# Side-chain recognition between a nanobody and YqfC

The target is sporulation protein YqfC from Eubacteriales, or possibly one domain of it: MKKNKTKNILIKSIKKGLTEGIELPNEIVLNIPLITIIGKNKIVIENFKNIVQYSNENIKVNTSCGIFEIVGKSLFLKELNKNKILIKGILKQFEFM

The starting binder is a nanobody, numbered sequentially along its chain: QVQLVESGGGLVQAGGSLRLSCTASGRTSGIIEIAWFRQAPGKERDRVSAIMWSGGKTWYHDSVKGRFTISRDNAKNTVYLQMNSLKPEDTAVYYCAALVNVDYPTNILEKYWGQGTQVTVSS

Modelled complex:
Amino acid sequence: MKKNKTKNILIKSIKKGLTEGIELPNEIVLNIPLITIIGKNKIVIENFKNIVQYSNENIKVNTSCGIFEIVGKSLFLKELNKNKILIKGILKQFEFM
Amino acid sequence: QVQLVESGGGLVQAGGSLRLSCTASGRTSGIIEIAWFRQAPGKERDRVSAIMWSGGKTWYHDSVKGRFTISRDNAKNTVYLQMNSLKPEDTAVYYCAALVNVDYPTNILEKYWGQGTQVTVSS
């Protein structure tokens, strides 16, 4: 059900872009996560599904591209809403699992 | 759906002690973590200490290690922050925050904040 709604939105956005000659952002067209790493102490994640694991050393976020894992120290969620996660702490490693 | 009420703030001389309380009510079954944050005027809100609900693992910011102790009571609805050897730089509004899983099948997390309690440490 969610997959069908997302596909219909994507098709409509592609048709609008082709008709108007406007390039669409990949995040809208493909529903992929936007992950922004700022220095060594902040990560912003948008277009995520849910948080799979939370601890002060390890955070795992489910996305359309797979589970994104953050490994570090003193990690916490400074901001959390349906559209955005702001993670702060000492960042050591991050990868898609 | 979770309400947090802080208490125990006040004025104390440097070297003194205060004990803060955070009482959670409402749908508390999904609590993952309770944390204390503090905010001095003109500063960002910083995390001071935290306790994980499962297992009781604690965390402390380096600036308060050895002076502050976070704990929870057996009823599991109240978290305490014992603040000893207080310094003027500890002056701030202290906020309690809860990270809560509000939908177990999908792990939808929400963050709730208390109203804050003032701590003032005079020299």

All structures and binding outcomes here are computed, and none has been measured.

## 1. Positions 99 and 111

Two CDR3 edits, leucine 99 to valine and lysine 111 to serine, together put the variant behind in the prediction. In the parent, the best design so far, Leu99 packs against the target's Tyr54 and Leu77, while Lys111 hydrogen-bonds to the Leu77 backbone. Both replacements are shorter and may fall short of these partners, but the variant has no reliable placement and the edits cannot be judged separately.

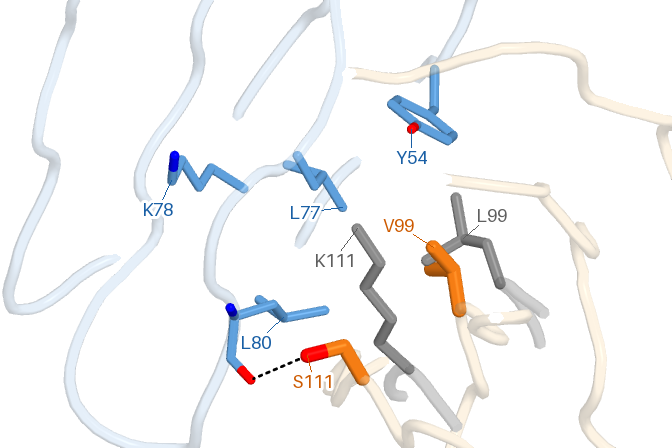
Leucine 99 to valine and lysine 111 to serine near Tyr54, Leu77, Lys78 and Leu80, with old side chains gray, new ones orange and target residues blue. Dashes in these pictures mark polar contacts in a single prediction; a bond that most other predictions lack is treated as absent in the text.

## 2. Position 109

Changing leucine 109 to glycine in CDR3 is predicted to weaken binding. Leu109 rests on the target's Ile51, whereas the glycine variant finds no dependable pose. Removing the side chain probably costs that nonpolar contact and may also loosen the loop.

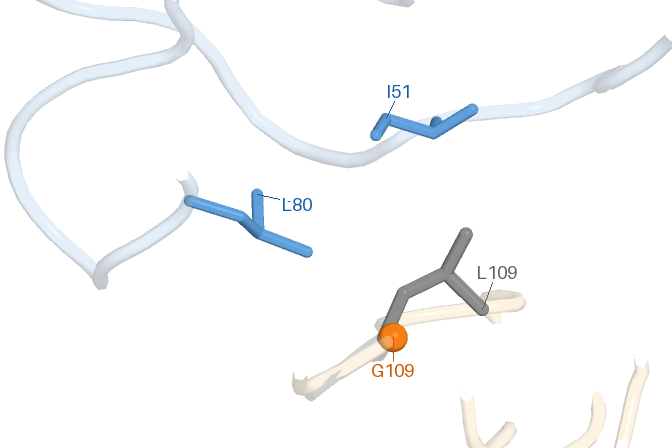
Leucine 109 to glycine, overlaid on the parent's pose beside the target's Ile51 and Leu80.

## 3. Position 107

With asparagine 107 to methionine, also in CDR3, the modelled interface improves. Asn107 only grazes the target's Asn50, Ile51 and Val52, but the flexible, nonpolar methionine settles against Ile51 and Val52. Elsewhere, the binder's Arg47 gains hydrogen bonds to Asn56 and the Leu75 backbone, while its Thr106 loses a backbone bond to Asn50. The benefit may therefore extend beyond local packing. This variant becomes the parent.

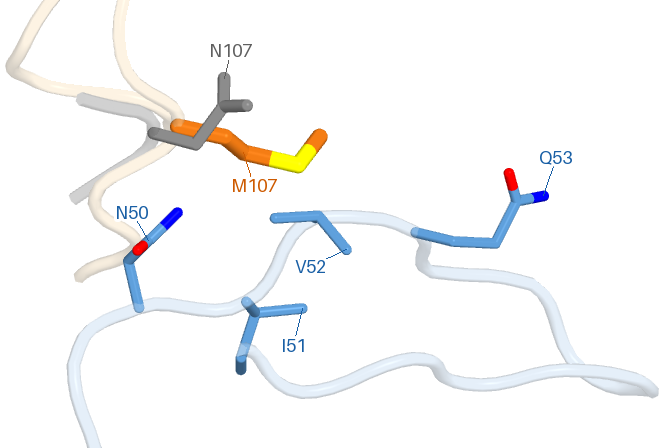
Asparagine 107 to methionine beside the target's Asn50, Ile51, Val52 and Gln53.

## 4. Position 52

The CDR2 edit methionine 52 to alanine is a predicted loss. The binder's Met52 lies against the target's Tyr54, which alanine is apparently too short to reach. The binder's Glu33 also loses its hydrogen bond to Asn56, although Thr106 recovers its bond to Asn50.

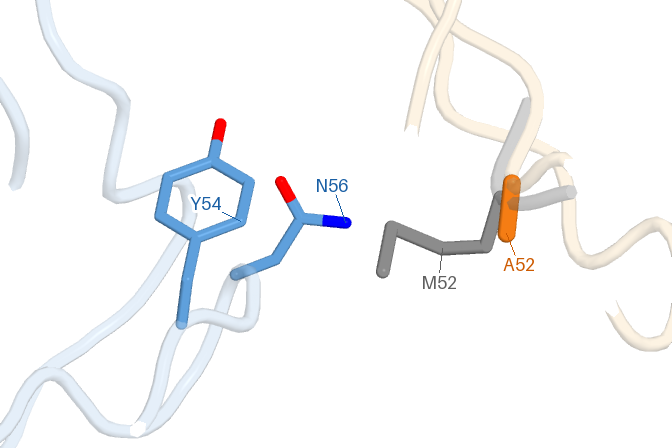
Methionine 52 to alanine near the target's Tyr54 and Asn56.

## 5. Position 110

After glutamate 110 to serine in CDR3, the variant is expected to be a weaker binder. Both residues merely brush the target's Leu80, so local contacts do not explain the result. The visible difference lies in the binder's framework, where Arg47 loses its hydrogen bonds to Asn56 and the Leu75 backbone.

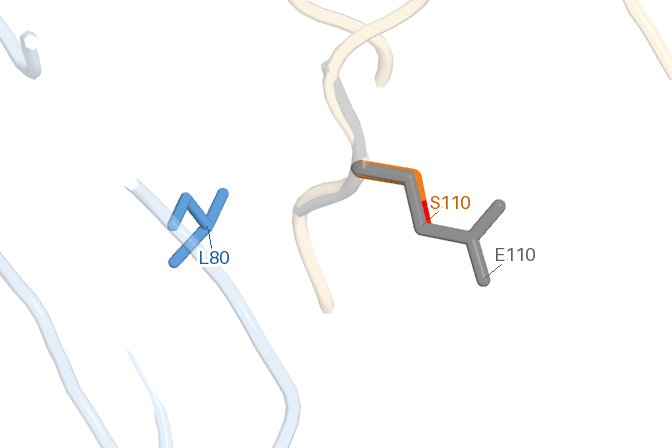
Glutamate 110 to serine beside the target's Leu80.

## 6. Position 111

Lysine 111 to methionine comes out ahead in the prediction. The lysine's hydrogen bond to the target's Leu77 backbone gives way to packing against Leu77 and Leu80. Methionine has similar reach without the charge, which plausibly suits these leucines. The gain comes even though the binder's Glu33 and Arg47 lose their bonds to Asn56, and Arg47 its bond to Leu75. Met111 is carried forward alongside Met107.

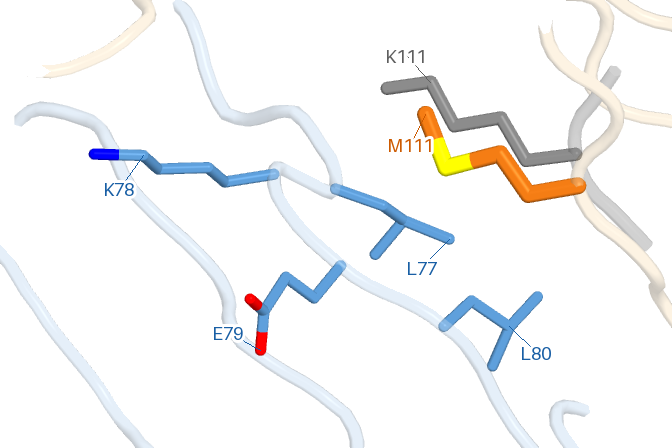
Lysine 111 to methionine near the target's Leu77, Lys78, Glu79 and Leu80.

## 7. Position 109

The modelled interface deteriorates with leucine 109 to alanine. Where leucine packs on the target's Ile51, alanine makes only glancing contact with Ile51 and Leu80. Together with the glycine variant, this suggests that the position needs a longer side chain.

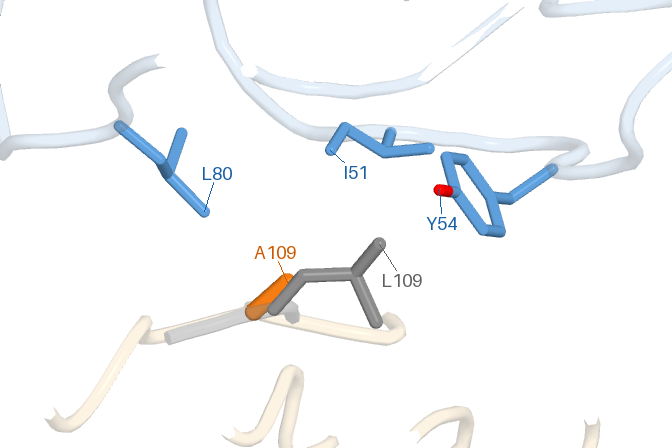
Leucine 109 to alanine near the target's Ile51, Tyr54 and Leu80.

## 8. Position 99

Changing leucine 99 to lysine is predicted to weaken binding greatly, and no trustworthy pose emerges. Leu99 sits against the target's Tyr54 and Leu77. A lysine there would probably have to shed water from its charged tip with no acidic partner to compensate.

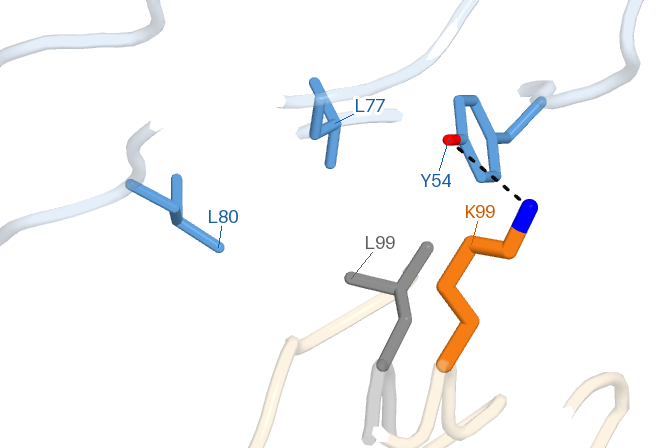
Leucine 99 to lysine near the target's Tyr54, Leu77 and Leu80.

## 9. Position 109

Leucine 109 to glutamine is a predicted gain. Glutamine keeps the packing on the target's Ile51 and adds a hydrogen bond to its backbone. The site seems to suit a carbon stem ending in a polar group, since even a nonpolar residue offers polar backbone atoms.

Elsewhere on the binder, Glu44 forms a salt bridge with the target's Lys42, Arg47 regains its bond to Asn56, and Trp59 packs on Asn56, while Met107 leaves Val52. Gln109 joins the parent.

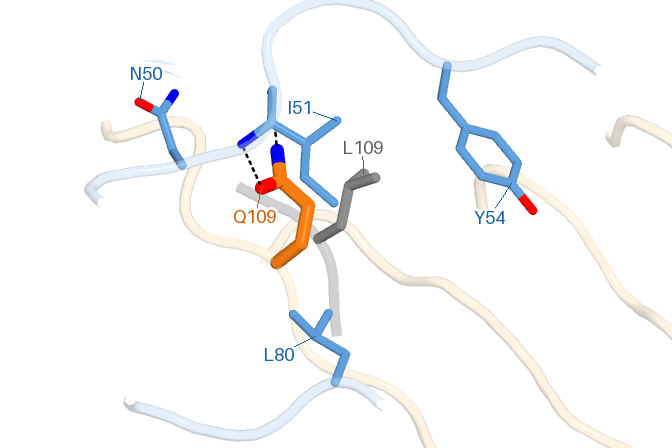
Leucine 109 to glutamine near the target's Asn50, Ile51, Tyr54 and Leu80.

## 10. Position 110

With glutamate 110 to glutamine, the variant falls far behind in the prediction. A faint contact with the target's Leu80 becomes equally faint contact with Asn81 and Lys82, and the binder's Glu44 loses its salt bridge to Lys42. These changes hardly account for so large an effect. Because glutamine keeps the size but removes the charge, longer-range attraction to this lysine-rich target may matter.

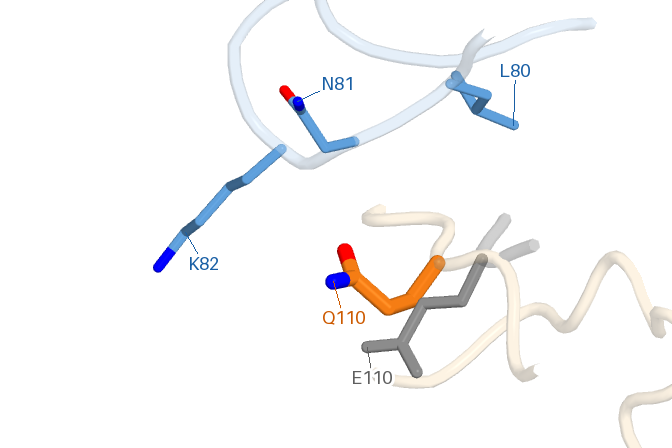
Glutamate 110 to glutamine near the target's Leu80, Asn81 and Lys82.

## 11. Position 110

On the current parent, glutamate 110 to serine brings a large predicted loss. Serine only skims the target's Leu80 and Asn81, but the binder shifts its pose. Its Glu44 trades salt bridges with Lys42 and Lys78 for packing on Ser74 and Ile90, and its Arg45 trades a backbone hydrogen bond with Lys78 for packing on Phe76. Glu110 may thus help to orient the binder indirectly.

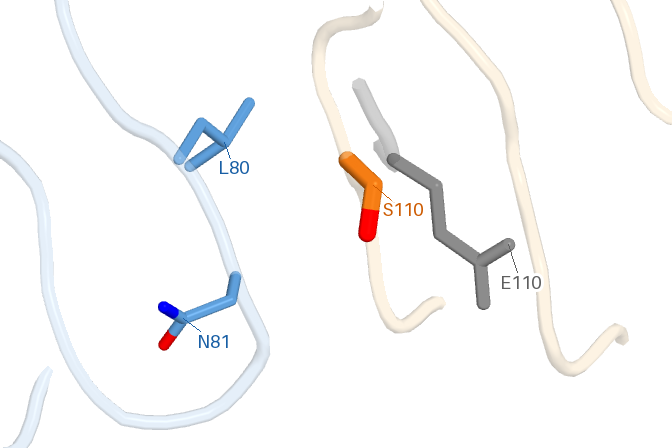
Glutamate 110 to serine near the target's Leu80 and Asn81.

## 12. Positions 32 and 109

Isoleucine 32 to glutamate in CDR1, combined with glutamine 109 to tryptophan, is expected to give a weaker binder. Ile32 lightly touches the target's Tyr54, whereas Glu32 has no lasting contact. Trp109 keeps the hydrogen bond and packing at Ile51 and also reaches Tyr54. The binder's Met107 returns to Val52, but its Glu44 loses Lys42, and Arg47 and Trp59 lose their contacts with Asn56. Either edit could be responsible.

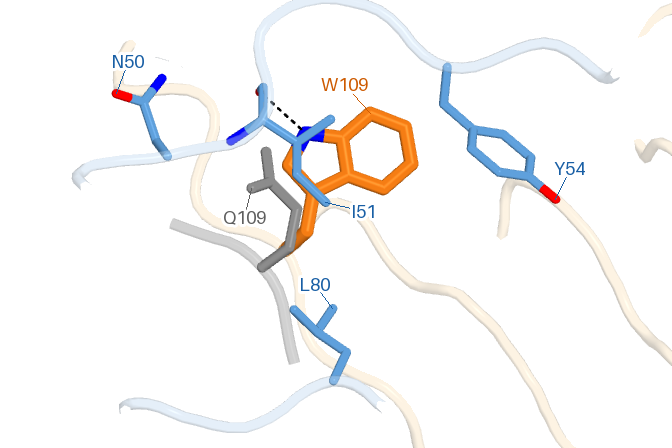
Glutamine 109 to tryptophan near the target's Asn50, Ile51, Tyr54 and Leu80.

## 13. Position 99

Leucine 99 to tyrosine comes out behind in the prediction. The ring retains the target's Tyr54 and Leu77 and extends to Ile51 and Leu80, while the binder's Phe37 and Met111 gain packing on Lys78 and Glu79, respectively. Broader contact does not explain a loss. Perhaps the ring crowds the site or buries its hydroxyl without a partner.

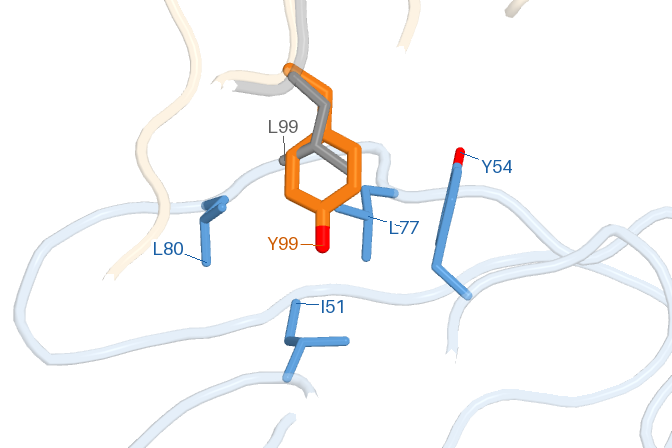
Leucine 99 to tyrosine among the target's Ile51, Tyr54, Leu77 and Leu80.

## 14. Positions 104 and 110

Pairing tyrosine 104 to proline with glutamate 110 to glutamine, both in CDR3, is predicted to weaken binding sharply. The variant cannot be placed with confidence, although in the parent Tyr104 has no stable target contact and Glu110 only brushes Leu80. The glutamine edit alone causes a large predicted loss on this parent, so the result says little about proline.

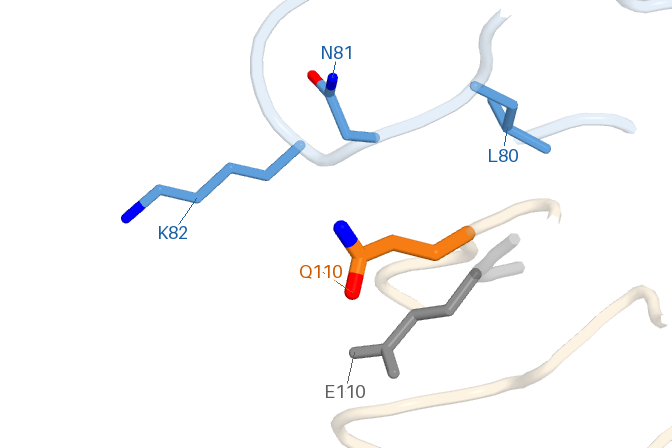
Glutamate 110 to glutamine beside the target's Leu80, Asn81 and Lys82.

## 15. Position 32

Isoleucine 32 to valine leaves the variant far behind in the prediction, without a credible pose. Ile32 scarcely meets the target's Tyr54, so contacts do not explain why removing one carbon matters so much. The residue may support the shape of CDR1 and its neighbour Glu33.

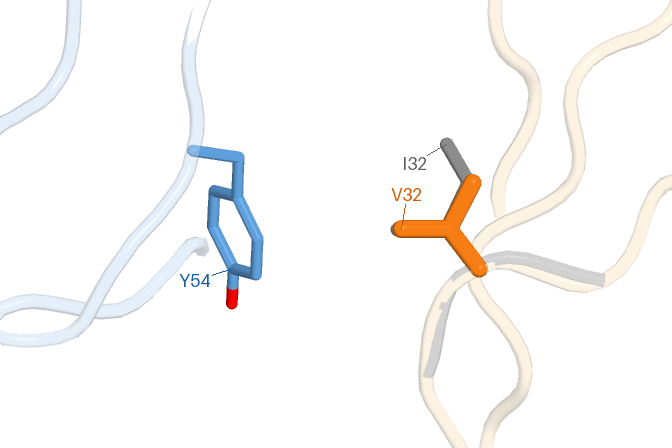
Isoleucine 32 to valine, overlaid on the parent's pose near the target's Tyr54.

## 16. Positions 104 and 107

Together, tyrosine 104 to proline and methionine 107 to asparagine are predicted to strengthen binding. Neither residue at 104 holds a target contact, though proline may stiffen CDR3. Met107, no longer packed as it first was, makes a backbone hydrogen bond to the target's Asn50. Asn107 keeps this bond and adds one to the Ile51 backbone.

Restoring the original asparagine may suit a loop that now contains Pro104 and Gln109, but neither edit can be credited alone. Both pass into the parent.

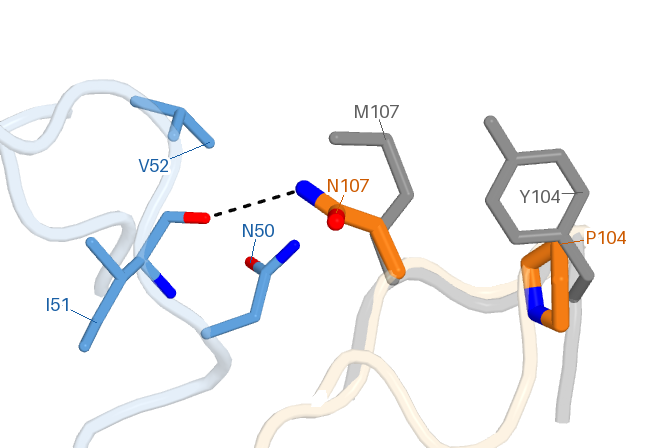
Methionine 107 to asparagine and tyrosine 104 to proline, shown with the target's Asn50, Ile51 and Val52.

## 17. Position 107

The modelled interface deteriorates markedly with asparagine 107 to tyrosine. Hydrogen bonds to the target's Asn50 and Ile51 give way to marginal contact with both. A bulky, rigid ring probably cannot approach this strand as asparagine or flexible methionine can.

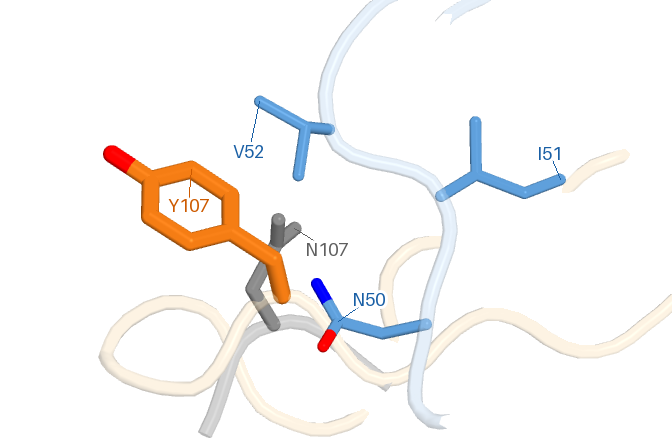
Asparagine 107 to tyrosine beside the target's Asn50, Ile51 and Val52.

## 18. Position 33

With glutamate 33 to tyrosine in CDR1, the variant is expected to be a much weaker binder. Glu33 both hydrogen-bonds to and packs against the target's Tyr54, whereas the variant has no convincing pose. Tyrosine likely lacks the shape and charge to reproduce that pairing.

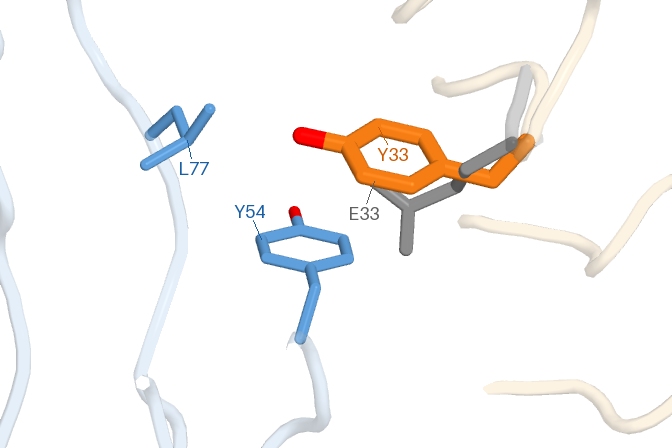
Glutamate 33 to tyrosine, overlaid on the parent's pose near the target's Tyr54 and Leu77.

## 19. Position 109

Glutamine 109 to valine is a large predicted loss. Valine packs on the target's Ile51 and Leu80, but its side chain cannot hydrogen-bond to the Ile51 backbone. The binder's Asn107 loses its bond to that backbone too, and Arg47 and Trp59 lose their contacts with Asn56. Other binder contacts appear: Glu33 bonds to Asn56, Thr106 bonds to Asn50, and Met111 packs on Glu79. They apparently cannot replace the polar grip on Ile51.

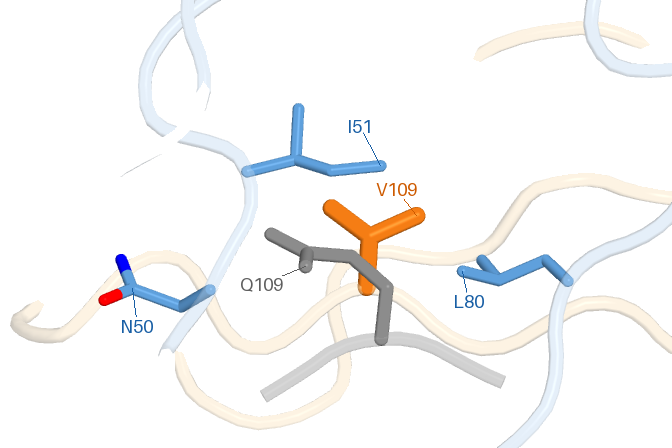
Glutamine 109 to valine near the target's Asn50, Ile51 and Leu80.

## The resulting design

The best design overall is variant 16: QVQLVESGGGLVQAGGSLRLSCTASGRTSGIIEIAWFRQAPGKERDRVSAIMWSGGKTWYHDSVKGRFTISRDNAKNTVYLQMNSLKPEDTAVYYCAALVNVDPPTNIQEMYWGQGTQVTVSS

It differs from the start by tyrosine 104 to proline, leucine 109 to glutamine and lysine 111 to methionine. It comes out far ahead of the start in the prediction, and its interface is modelled with confidence.

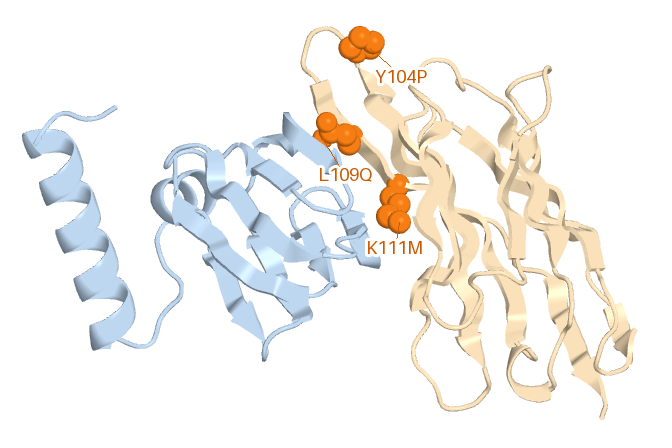
The final complex, with the target pale blue, the binder pale orange and side chains that differ from the start as orange spheres.

## What YqfC asks of a binder

The predictions favor well-fitted nonpolar side chains on the target's Tyr54, Leu77 and Leu80, supplied by the binder's Met52, Leu99 and Met111, with Glu33 hydrogen-bonding to Tyr54. At the target's Ile51, they favor amides that engage the backbone: Gln109, which also packs there, and Asn107, accompanied by Pro104.

The rest of the modelled interface comes from positions never varied. The binder's Phe37 and Arg47 pack on the target's Phe76, Glu44 and Arg45 hold Lys78, Lys57 pairs with Glu57, Arg47 bonds to Asn56, and Trp59 meets Asn56 and Ser74.

The predictions argue against small residues at binder positions 52 and 109, lysine at 99, and tyrosine at 33, 99 or 107. They also favor keeping Ile32 and Glu110, which appear important despite making so little contact with the target.